The target is the DUF982 domain-containing protein from Mesorhizobium sediminum, and the site on it poses a problem of mixed charge. Acidic residues (E33, D49, D53, E57, E63) sit close to arginines (R26, R52, R58), with greasy F29, L32 and L55 among them. A binder must answer each charge with its opposite and still cover the hydrophobic patches.

Target: MRNAAFQRPVTVLVGLGFPRSIASVREVFAYLEDVPRLLRDEVYHATCDACRDALTERCSPQEAHDVFVAYARRRGVLLDEPLATTGLRSQGQLVRT

The binder is an antibody Fv with a heavy chain (HC) and a light chain (LC), each numbered sequentially from its first residue. In the starting design, HC reached the acids and R58 mostly through its third loop, while LC covered F29, L55 and R52.

Starting design: VH: QVQLVQSGAEVKKPGSSVKVSCKASGGTFSKYSISWVRQAPGQGLEWMGWISGYDGSTNYAQKFQGRVIITADESSNTAYMELNSLKSEDTAVYYCAKWGSSSTVVDGYITYEYEEIWGQGTMVTVSS VL: DIVLTQTPLSLPVSLGDQASISCRSSQSLDSLENPGLLHWYLQKPGQSPKLLIYKVSNRYSGVPDRFSGSGSGTDFTLKISRVEAEDLGVYFCSQDSVDGPPTFGAGTKLELK

Modelled complex:
């Protein structure tokens, strides 16, 4: 199995605001499995795709990490993140989220 | 613009070894993984293994574990696949391929690109 | 390992026909924890495979819109709305999953009647 561990964990807020450390692509999938269906938008699916690509040697774990951070920021669950804006782009198209 | 150029066809005897090269032209492969896939005459494709361009680690199909060695030389932009203890069943066209995507976050956007490039193939014939 | 079964193995057509090729996987490719992805390739004689459709339904760069992919679970389909001469060759499905090797279907030869 390819090493898909993150260089630095991503801390997200779950439940009643408890911090949860996400340190690998497989832990991202465990987190995403609990996301309600109504919240599984384009950024959710882009995150799944980036993580799957990292596990199958099609991109680096850092790329999956960065997409997950963007996802967590969009959902308002990212802890201790500097200000940034995030969009979704597929196959050369620019998608604003 | 990146092309993968493989070494020429080889004829080998059973029990010998072959080393096929795969050189990136018009770019580098150090940011990407290189896969090796073979195709016996009239048959389908069979994945052999890959080498990660991210950390240099290798992963081999169980069928080839112990017989295949995949390496890369970043200074020459060349990956190699060596198959040992050749048998007549190893007669095939051997391909290298770059399978990769890029997901980057820039100015509030996630940019996704998918790129797949195959070498031209190397025929290896194993006969007595 | 995941086995991909393609049908038909040979598909004779006339130019302008619709064509449909099926790929069935031995395991579901829908799991988030062990996701698999299905892709479609065209290989012409003496050439390397060329990617047509990645991740079930996404057309690769430069692939005409007469090619479309669909499916889920274990059943996947490639359709060509109007076959052109440049479309003749052998079509393969492939999958990659996180817990096993990439595998390929045996191929479907699209050929003139």
């Amino acid at each position: 199995m390819r090493n898909a561990a993150f260089q630095r964990p991503v801390t997200v807020l779950v439940g009643l605001g408890f911090p949860r450390s996400i340190a690998s692509v497989r832990e991202v999938f465990a987190y995403l499995e609990d996301v309600p269906r109504l919240l599984r938008d384009e950024v959710y699916h882009a995150t799944c795709d980036a993580c799957r690509d990292a596990l199958t040697e099609r991109c680096s774990p850092q790329e999956a990490h960065d997409v997950f951070v963007a996802y967590a920021r969009r959902r308002g669950v990212l802890l201790d993140e500097p200000l940034a804006t995030t969009g979704l782009r597929s196959q050369g198209q620019l998608v604003r989220t | 613009q990146v092309q993968l150029v493989q070494s020429g066809a080889e004829v080998k005897k059973p029990g010998s070894s072959v080393k096929v090269s795969c050189k990136a032209s018009g770019g580098t492969f150090s940011k990407y993984s290189i896969s090796w896939v073979r195709q016996a005459p009239g048959q389908g494709l069979e994945w052999m293994g890959w080498i990660s361009g991210y950390d240099g680690s290798t992963n081999y199909a169980q069928k080839f574990q112990g017989r295949v060695i995949i390496t890369a030389d970043e200074s020459s932009n060349t990956a190699y696949m060596e198959l040992n203890s050749l048998k007549s069943e190893d007669t095939a066209v051997y391909y290298c391929a770059k399978w990769g995507s890029s997901s980057t976050v820039v100015d509030g956007y996630i940019t996704y690109e998918y790129e797949e490039i195959w070498g031209q193939g190397t025929m290896v014939t194993v006969s007595s | 390992d995941i086995v991909l079964t393609q049908t038909p193995l040979s598909l004779p057509v006339s130019l302008g026909d619709q064509a449909s090729i099926s790929c069935r996987s031995s395991q579901s490719l829908d799991s988030l924890e062990n996701p698999g992805l299905l892709h479609w390739y065209l290989q012409k004689p003496g050439q390397s495979p060329k990617l047509l459709i990645y991740k079930v339904s996404n057309r690769y760069s430069g692939v005409p819109d007469r090619f479309s992919g669909s499916g889920s679970g274990t059943d996947f389909t490639l359709k060509i709305s109007r076959v052109e001469a440049e479309d003749l060759g052998v079509y393969f499905c492939s999958q990659d999953s996180v817990d096993g090797p990439p595998t390929f279907g045996a191929g479907t030869k699209l050929e003139l009647k």

Everything below is computed: the structures are models, and each mutant was ranked by a predicted interface score, never by an assay. Each mutant was compared with the template, the best design at that point.

## Mutant 1: HC Y112E

Per the model, Y112E in the third HC loop probably lowered affinity for the target. In the template, Y112 hydrogen-bonded to target D53. E112 had no reliably placed contact. A likely reason is charge: glutamate brings a negative group towards an aspartate. The template stayed as it was.

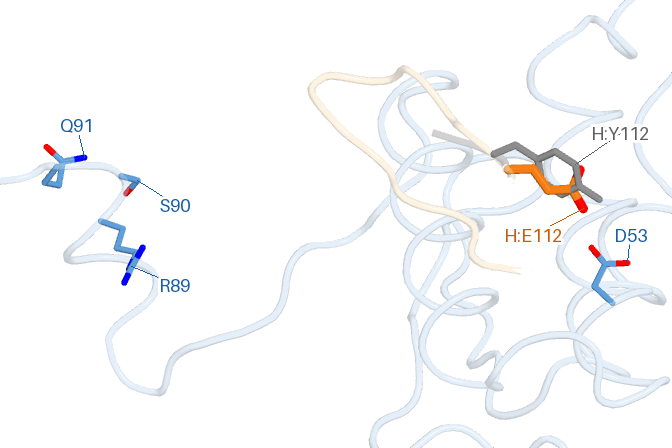
HC Y112E near target D53, with the old side chain in gray, the new one in orange and target residues in blue. Each close-up shows one of several predicted models, with close polar atoms joined by dashes; the description keeps to bonds found in a majority of the models.

## Mutant 2: HC Y54D

With Y54D introduced in the second HC loop, the predicted affinity of the binder for the target fell. Y54 had lain against target C59 and S60, whereas D54 could not be placed with confidence. Aspartate is small and charged, so it probably could not replace the tyrosine ring's contact surface. The template was kept.

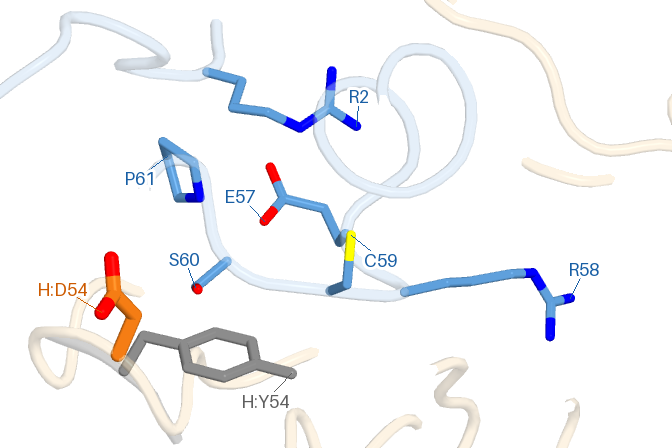
HC Y54D beside target E57, R58, C59 and S60.

## Mutant 3: LC P35K

Edited by P35K in the first LC loop, the binder was predicted to bind the target much more strongly. P35 had rested on target F29 and R52; K35 kept only a slight contact with R52, so its own contacts do not explain the gain. Elsewhere, HC Y54 gained a hydrogen bond to the backbone of target R58, LC L32 gained packing on target L32 and C48, and LC E33 was no longer close to the like-charged target E33. P35K was carried into the template.

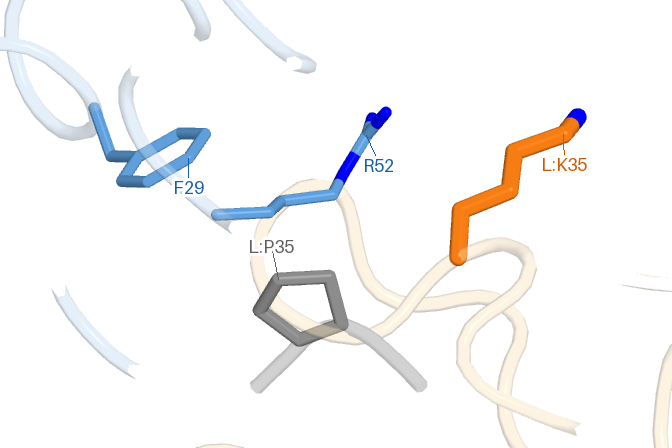
LC P35K near target F29 and R52.

## Mutant 4: HC S33D with LC L32Y

Per the model, S33D and L32Y together probably lowered affinity for the target by a wide margin. HC S33, in the first loop, had hydrogen-bonded to target E57 and its backbone. LC L32 had covered target F29, L32, E33 and C48, while its backbone hydrogen-bonded to R52. Neither new side chain had a dependable pose. Aspartate facing E57 would be expected to repel, but the pair cannot be separated. The template did not change.

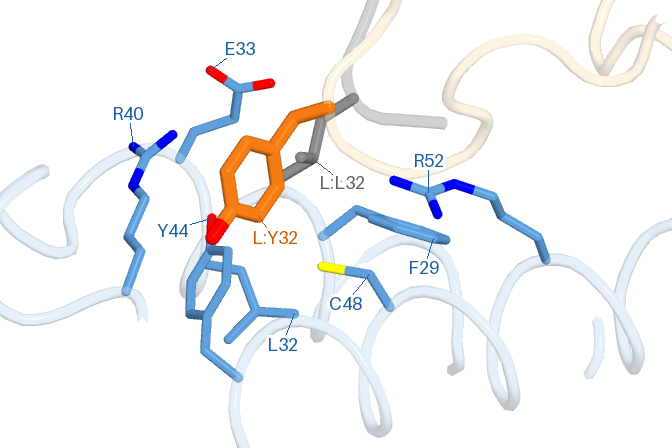
LC L32Y laid onto the earlier design's pose, near target F29, L32, E33 and C48.

## Mutant 5: HC Y114H

With Y114H introduced in the third HC loop, the predicted affinity fell sharply. Y114 had both hydrogen-bonded to target R58 and packed against it; H114 kept only the packing. New contacts from HC Y112 to target D49 and A50 did not make up the difference. The lost hydrogen bond is the likeliest cause. The template was retained.

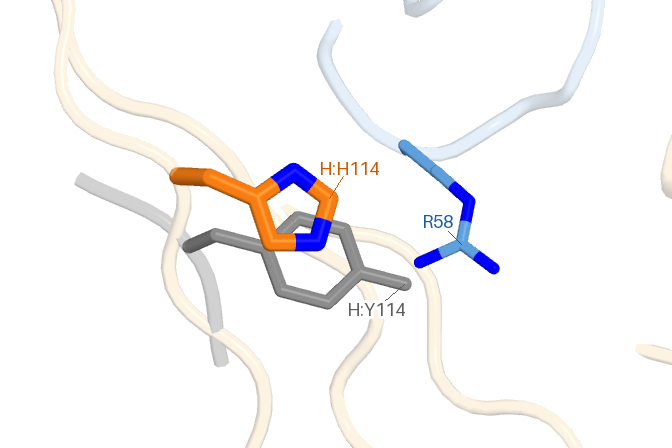
HC Y114H against target R58.

## Mutant 6: HC S101A with LC L32G

Edited by S101A and L32G, the binder was predicted to bind the target much less strongly. HC S101, in the third loop, had hydrogen-bonded to target D53 and, backbone to backbone, to R58. LC L32 had its hydrophobic contacts described above. Neither replacement was confidently placed. Both mutations remove side-chain atoms that had touched the target, so either or both could be responsible. The template stood.

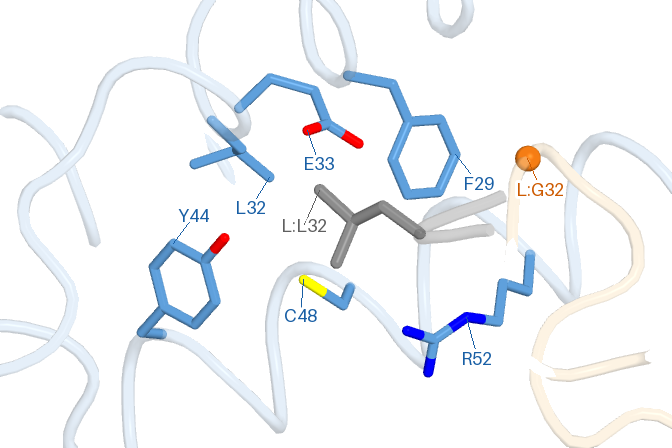
LC L32G laid onto the earlier design's pose, near target F29, L32, C48 and R52.

## Mutant 7: LC L32F with LC G36N

Per the model, L32F and G36N probably lowered affinity for the target. F32 kept all of the leucine's contacts, including the backbone hydrogen bond to R52, and added target Y44. Position 36 had no lasting contact before or after. The losses were in HC, where S33 and Y54 gave up hydrogen bonds to the backbones of E57 and R58. The bulkier ring may have shifted the binder slightly, but the contacts do not prove it. The template remained.

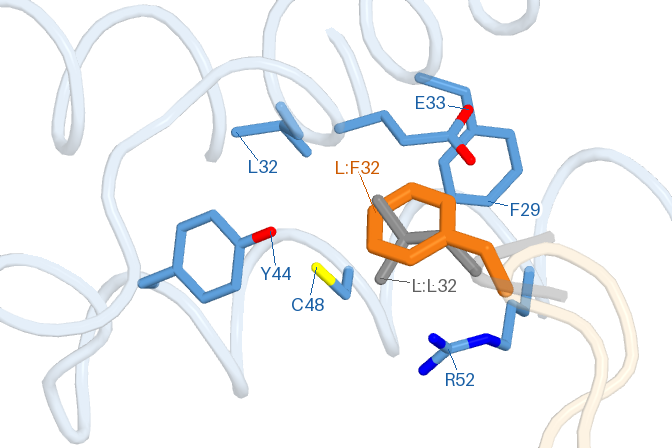
LC L32F among target F29, L32, E33, Y44 and C48.

## Mutant 8: LC L32P

With L32P introduced, this time alone, the predicted affinity fell by a large amount. P32 still touched target F29 and E33, and its backbone still hydrogen-bonded to R52, but the contacts with target L32 and C48 were gone. HC S33 also lost its packing on E57, while LC E33 gained contact with L55. Proline's smaller side chain probably covered too little of the hydrophobic patch. The template was unchanged.

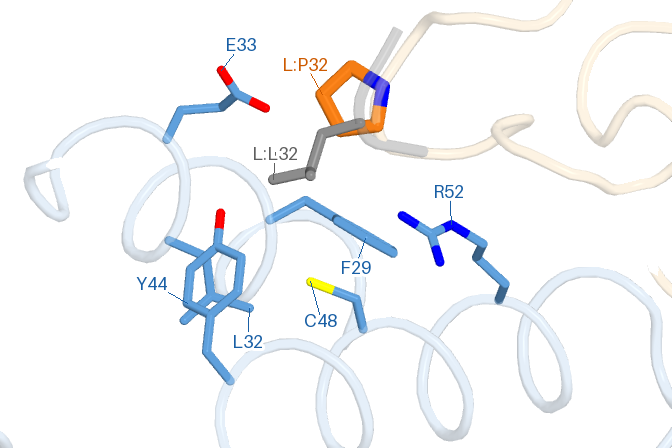
LC L32P near target F29, L32, E33 and C48.

## Mutant 9: HC Y112R with LC E33I

Edited by Y112R and E33I, the binder was predicted to bind the target more strongly. HC Y112 had touched only D53; R112 formed salt bridges with target D53 and E63 and packed on A46, D49 and A50. LC E33 had paired with target R26 and packed on F29; I33 gave up that salt bridge but packed on R26, F29 and L55. The basic side chain suits this acidic cluster, though the two mutations were not tested apart. HC Y114 lost its hydrogen bond to R58, and S33 and Y54 lost their bonds to target backbone. Both mutations entered the template.

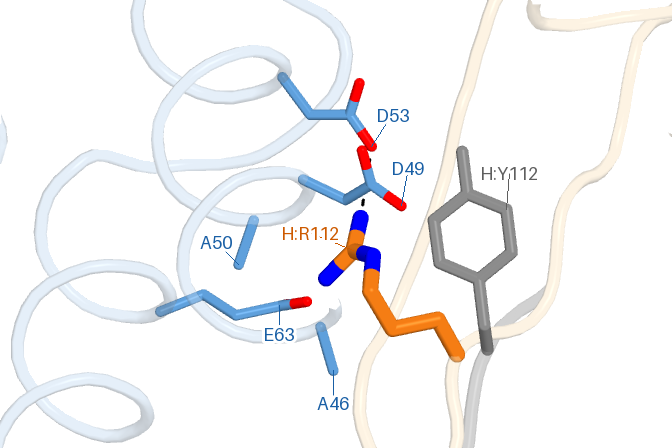
HC Y112R near target D49, A50, D53 and E63.

## Mutant 10: LC D96L

Per the model, D96L in the third LC loop probably lowered affinity for the target. D96 had formed a salt bridge with target R58, and L96 packed on T56 instead. The loss of a charge partner for the arginine probably explains the drop. The template stayed in place.

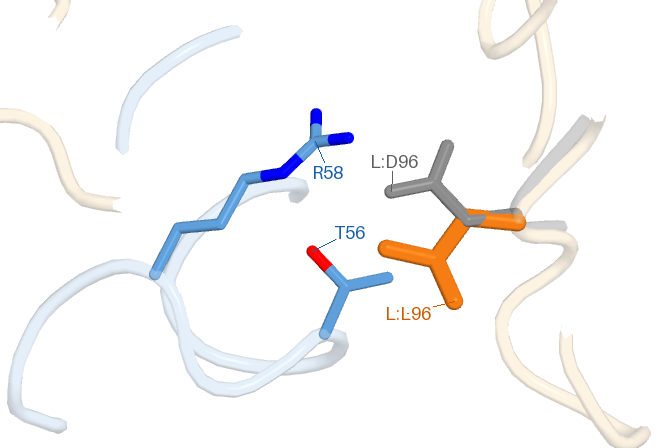
LC D96L near target T56 and R58.

## Mutant 11: HC S101T with LC H39Q

With S101T and H39Q introduced, the predicted affinity fell sharply. T101 kept the hydrogen bonds to target D53 and R58 and even packed on D53, while LC position 39 grazed R58 before and after. HC Y114 switched its contacts from D53 to R58, and HC Y109 lost R74. These changes do not clearly account for so large a drop. The template was not replaced.

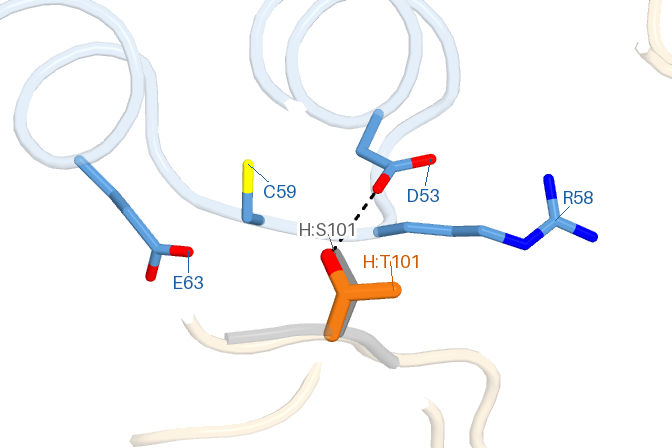
HC S101T near target D53, R58 and E63.

## Mutant 12: LC K55N with LC D99M

Edited by K55N and D99M, the binder was predicted to bind the target less strongly. K55, in the second LC loop, had formed salt bridges with target D49 and D53; N55 made no lasting contact. D99, in the third, had lightly touched M1 and R26, and M99 did not. Losing the lysine's charge is a plausible cause, but the pair was not split. The template held.

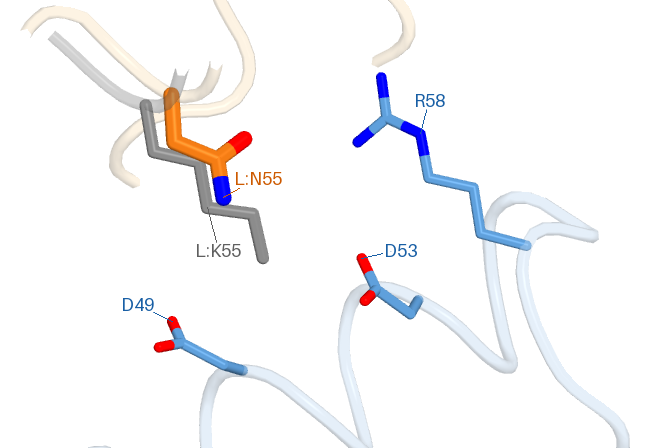
LC K55N near target D49 and D53.

## Mutant 13: HC W50H with LC L32A

Per the model, W50H and L32A probably lowered affinity for the target. HC W50, in the second loop, had packed on target E57; H50 did so too and added a hydrogen bond. LC A32 kept F29 and the backbone bond to R52 but lost target L32 and E33. The shorter alanine side chain is a reasonable suspect, though not an isolated one. The template carried on.

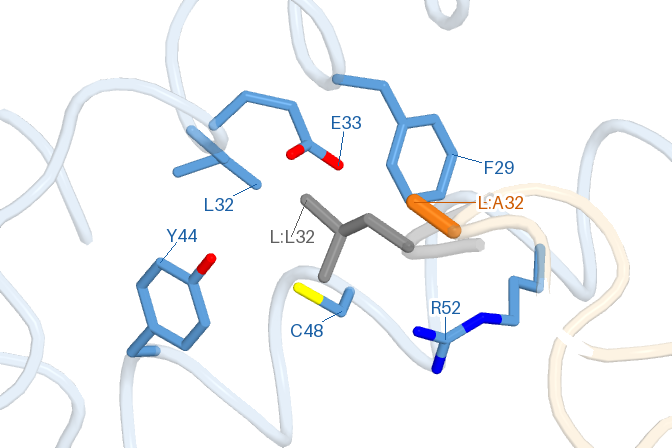
LC L32A near target F29, L32, E33 and R52.

## Mutant 14: LC I33F with LC V98W

With I33F and V98W introduced, the predicted affinity fell. F33 kept F29 but lost target R26 and L55. W98, in the third LC loop, held L55 and added M1 and R26. HC S103 also lost its packing on E63. The larger rings may have fitted less well together, but which one mattered is unknown. The template was left alone.

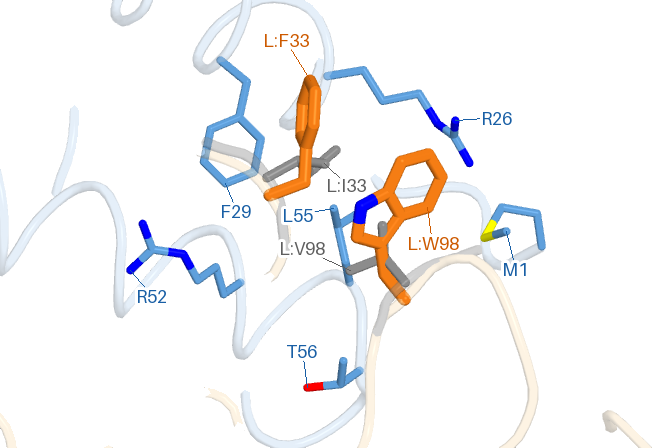
LC I33F and V98W near target M1, R26, F29 and L55.

## Mutant 15: HC S102G with HC S103T

Edited by S102G and S103T, the binder was predicted to bind the target about as strongly as before. Position 102 made only marginal contact with target E63 either way. T103 kept both the side-chain and backbone hydrogen bonds to E63 and added packing on V67. With the main contacts preserved, little change is unsurprising. The template was kept.

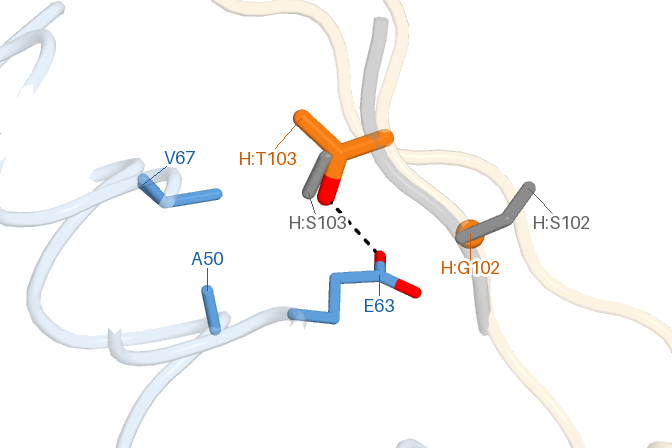
HC S102G and S103T near target E63 and V67.

## Mutant 16: HC S33Q with HC S102G

Per the model, S33Q and S102G probably lowered affinity for the target. S33 had hydrogen-bonded to and packed on target E57; Q33 only packed. G102 again made slight contact with E63. Since S102G had been part of a neutral pair, the longer side chain at 33 is the likelier cause, though it was never tested alone. The template persisted.

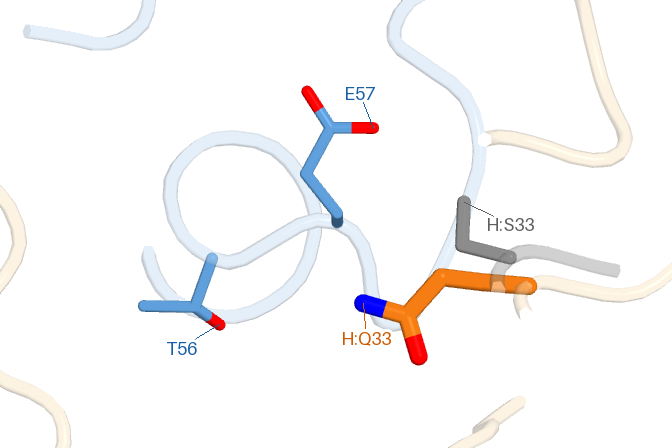
HC S33Q near target T56 and E57.

## Mutant 17: HC S101R with HC R112K

With S101R and R112K introduced, the predicted affinity rose. R101 formed salt bridges with target D53 and E63 and kept the backbone bond to R58. K112 retained only the salt bridge with E63, giving up D53 and the packing on A46, D49 and A50. HC Y54 gained packing on E57, Y114 on R58, and LC L32 on Y44, while HC S103 lost its backbone bond to E63. Two basic side chains probably suit the acids well, but their shares cannot be divided. Both mutations joined the template.

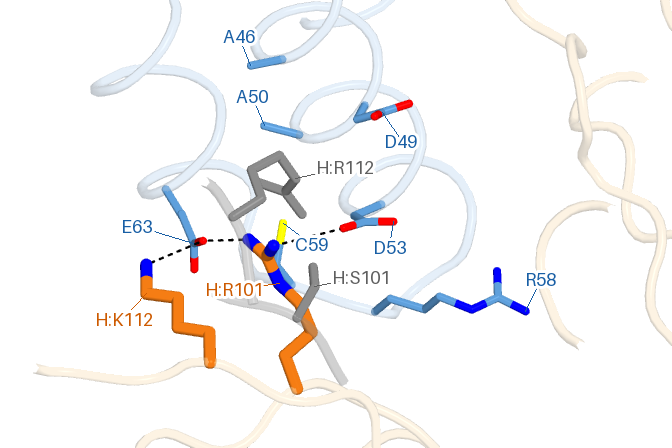
HC S101R and R112K near target D49, D53, R58 and E63.

## The final design

The last template was the best overall, predicted to bind far more strongly than the starting design. It carried S101R and Y112K in HC, and E33I and P35K in LC.

Final design: VH: QVQLVQSGAEVKKPGSSVKVSCKASGGTFSKYSISWVRQAPGQGLEWMGWISGYDGSTNYAQKFQGRVIITADESSNTAYMELNSLKSEDTAVYYCAKWGRSSTVVDGYITKEYEEIWGQGTMVTVSS VL: DIVLTQTPLSLPVSLGDQASISCRSSQSLDSLINKGLLHWYLQKPGQSPKLLIYKVSNRYSGVPDRFSGSGSGTDFTLKISRVEAEDLGVYFCSQDSVDGPPTFGAGTKLELK

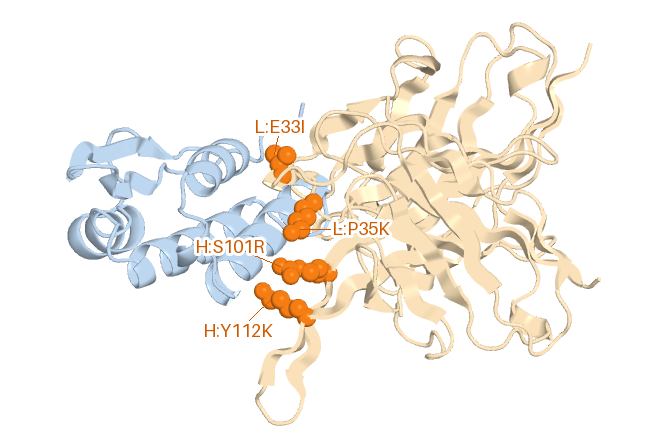
The whole final complex, with the target in pale blue, the binder in pale orange and the changed side chains as orange spheres.

## What this target wants from a binder

The predictions favor positive charge facing target D53 and E63. HC 101 and 112 supplied it as arginine and lysine, while glutamate at 112 did worse; the basic residues were only tested in pairs. LC K55 also met D53. The arginines want the reverse: LC D96 paired with R58, and losing it alone cost predicted affinity, while LC D99 paired with R26.

LC 32 favors leucine over the hydrophobic patch. Proline alone was much worse, and glycine, alanine, phenylalanine and tyrosine all fell in pairs. LC 33 accepted isoleucine beside F29 and L55, again in a pair. HC 54 and 114 favor tyrosine, judging by one single mutation at each. HC 33 seems to favor small, polar serine beside E57, since aspartate and glutamine both came in losing pairs.

Lysine at LC 35 helped greatly on its own, for reasons the contacts do not show. HC 102 and 103 looked tolerant. The predictions advise against acids near D53 or E57, and against trimming LC L32.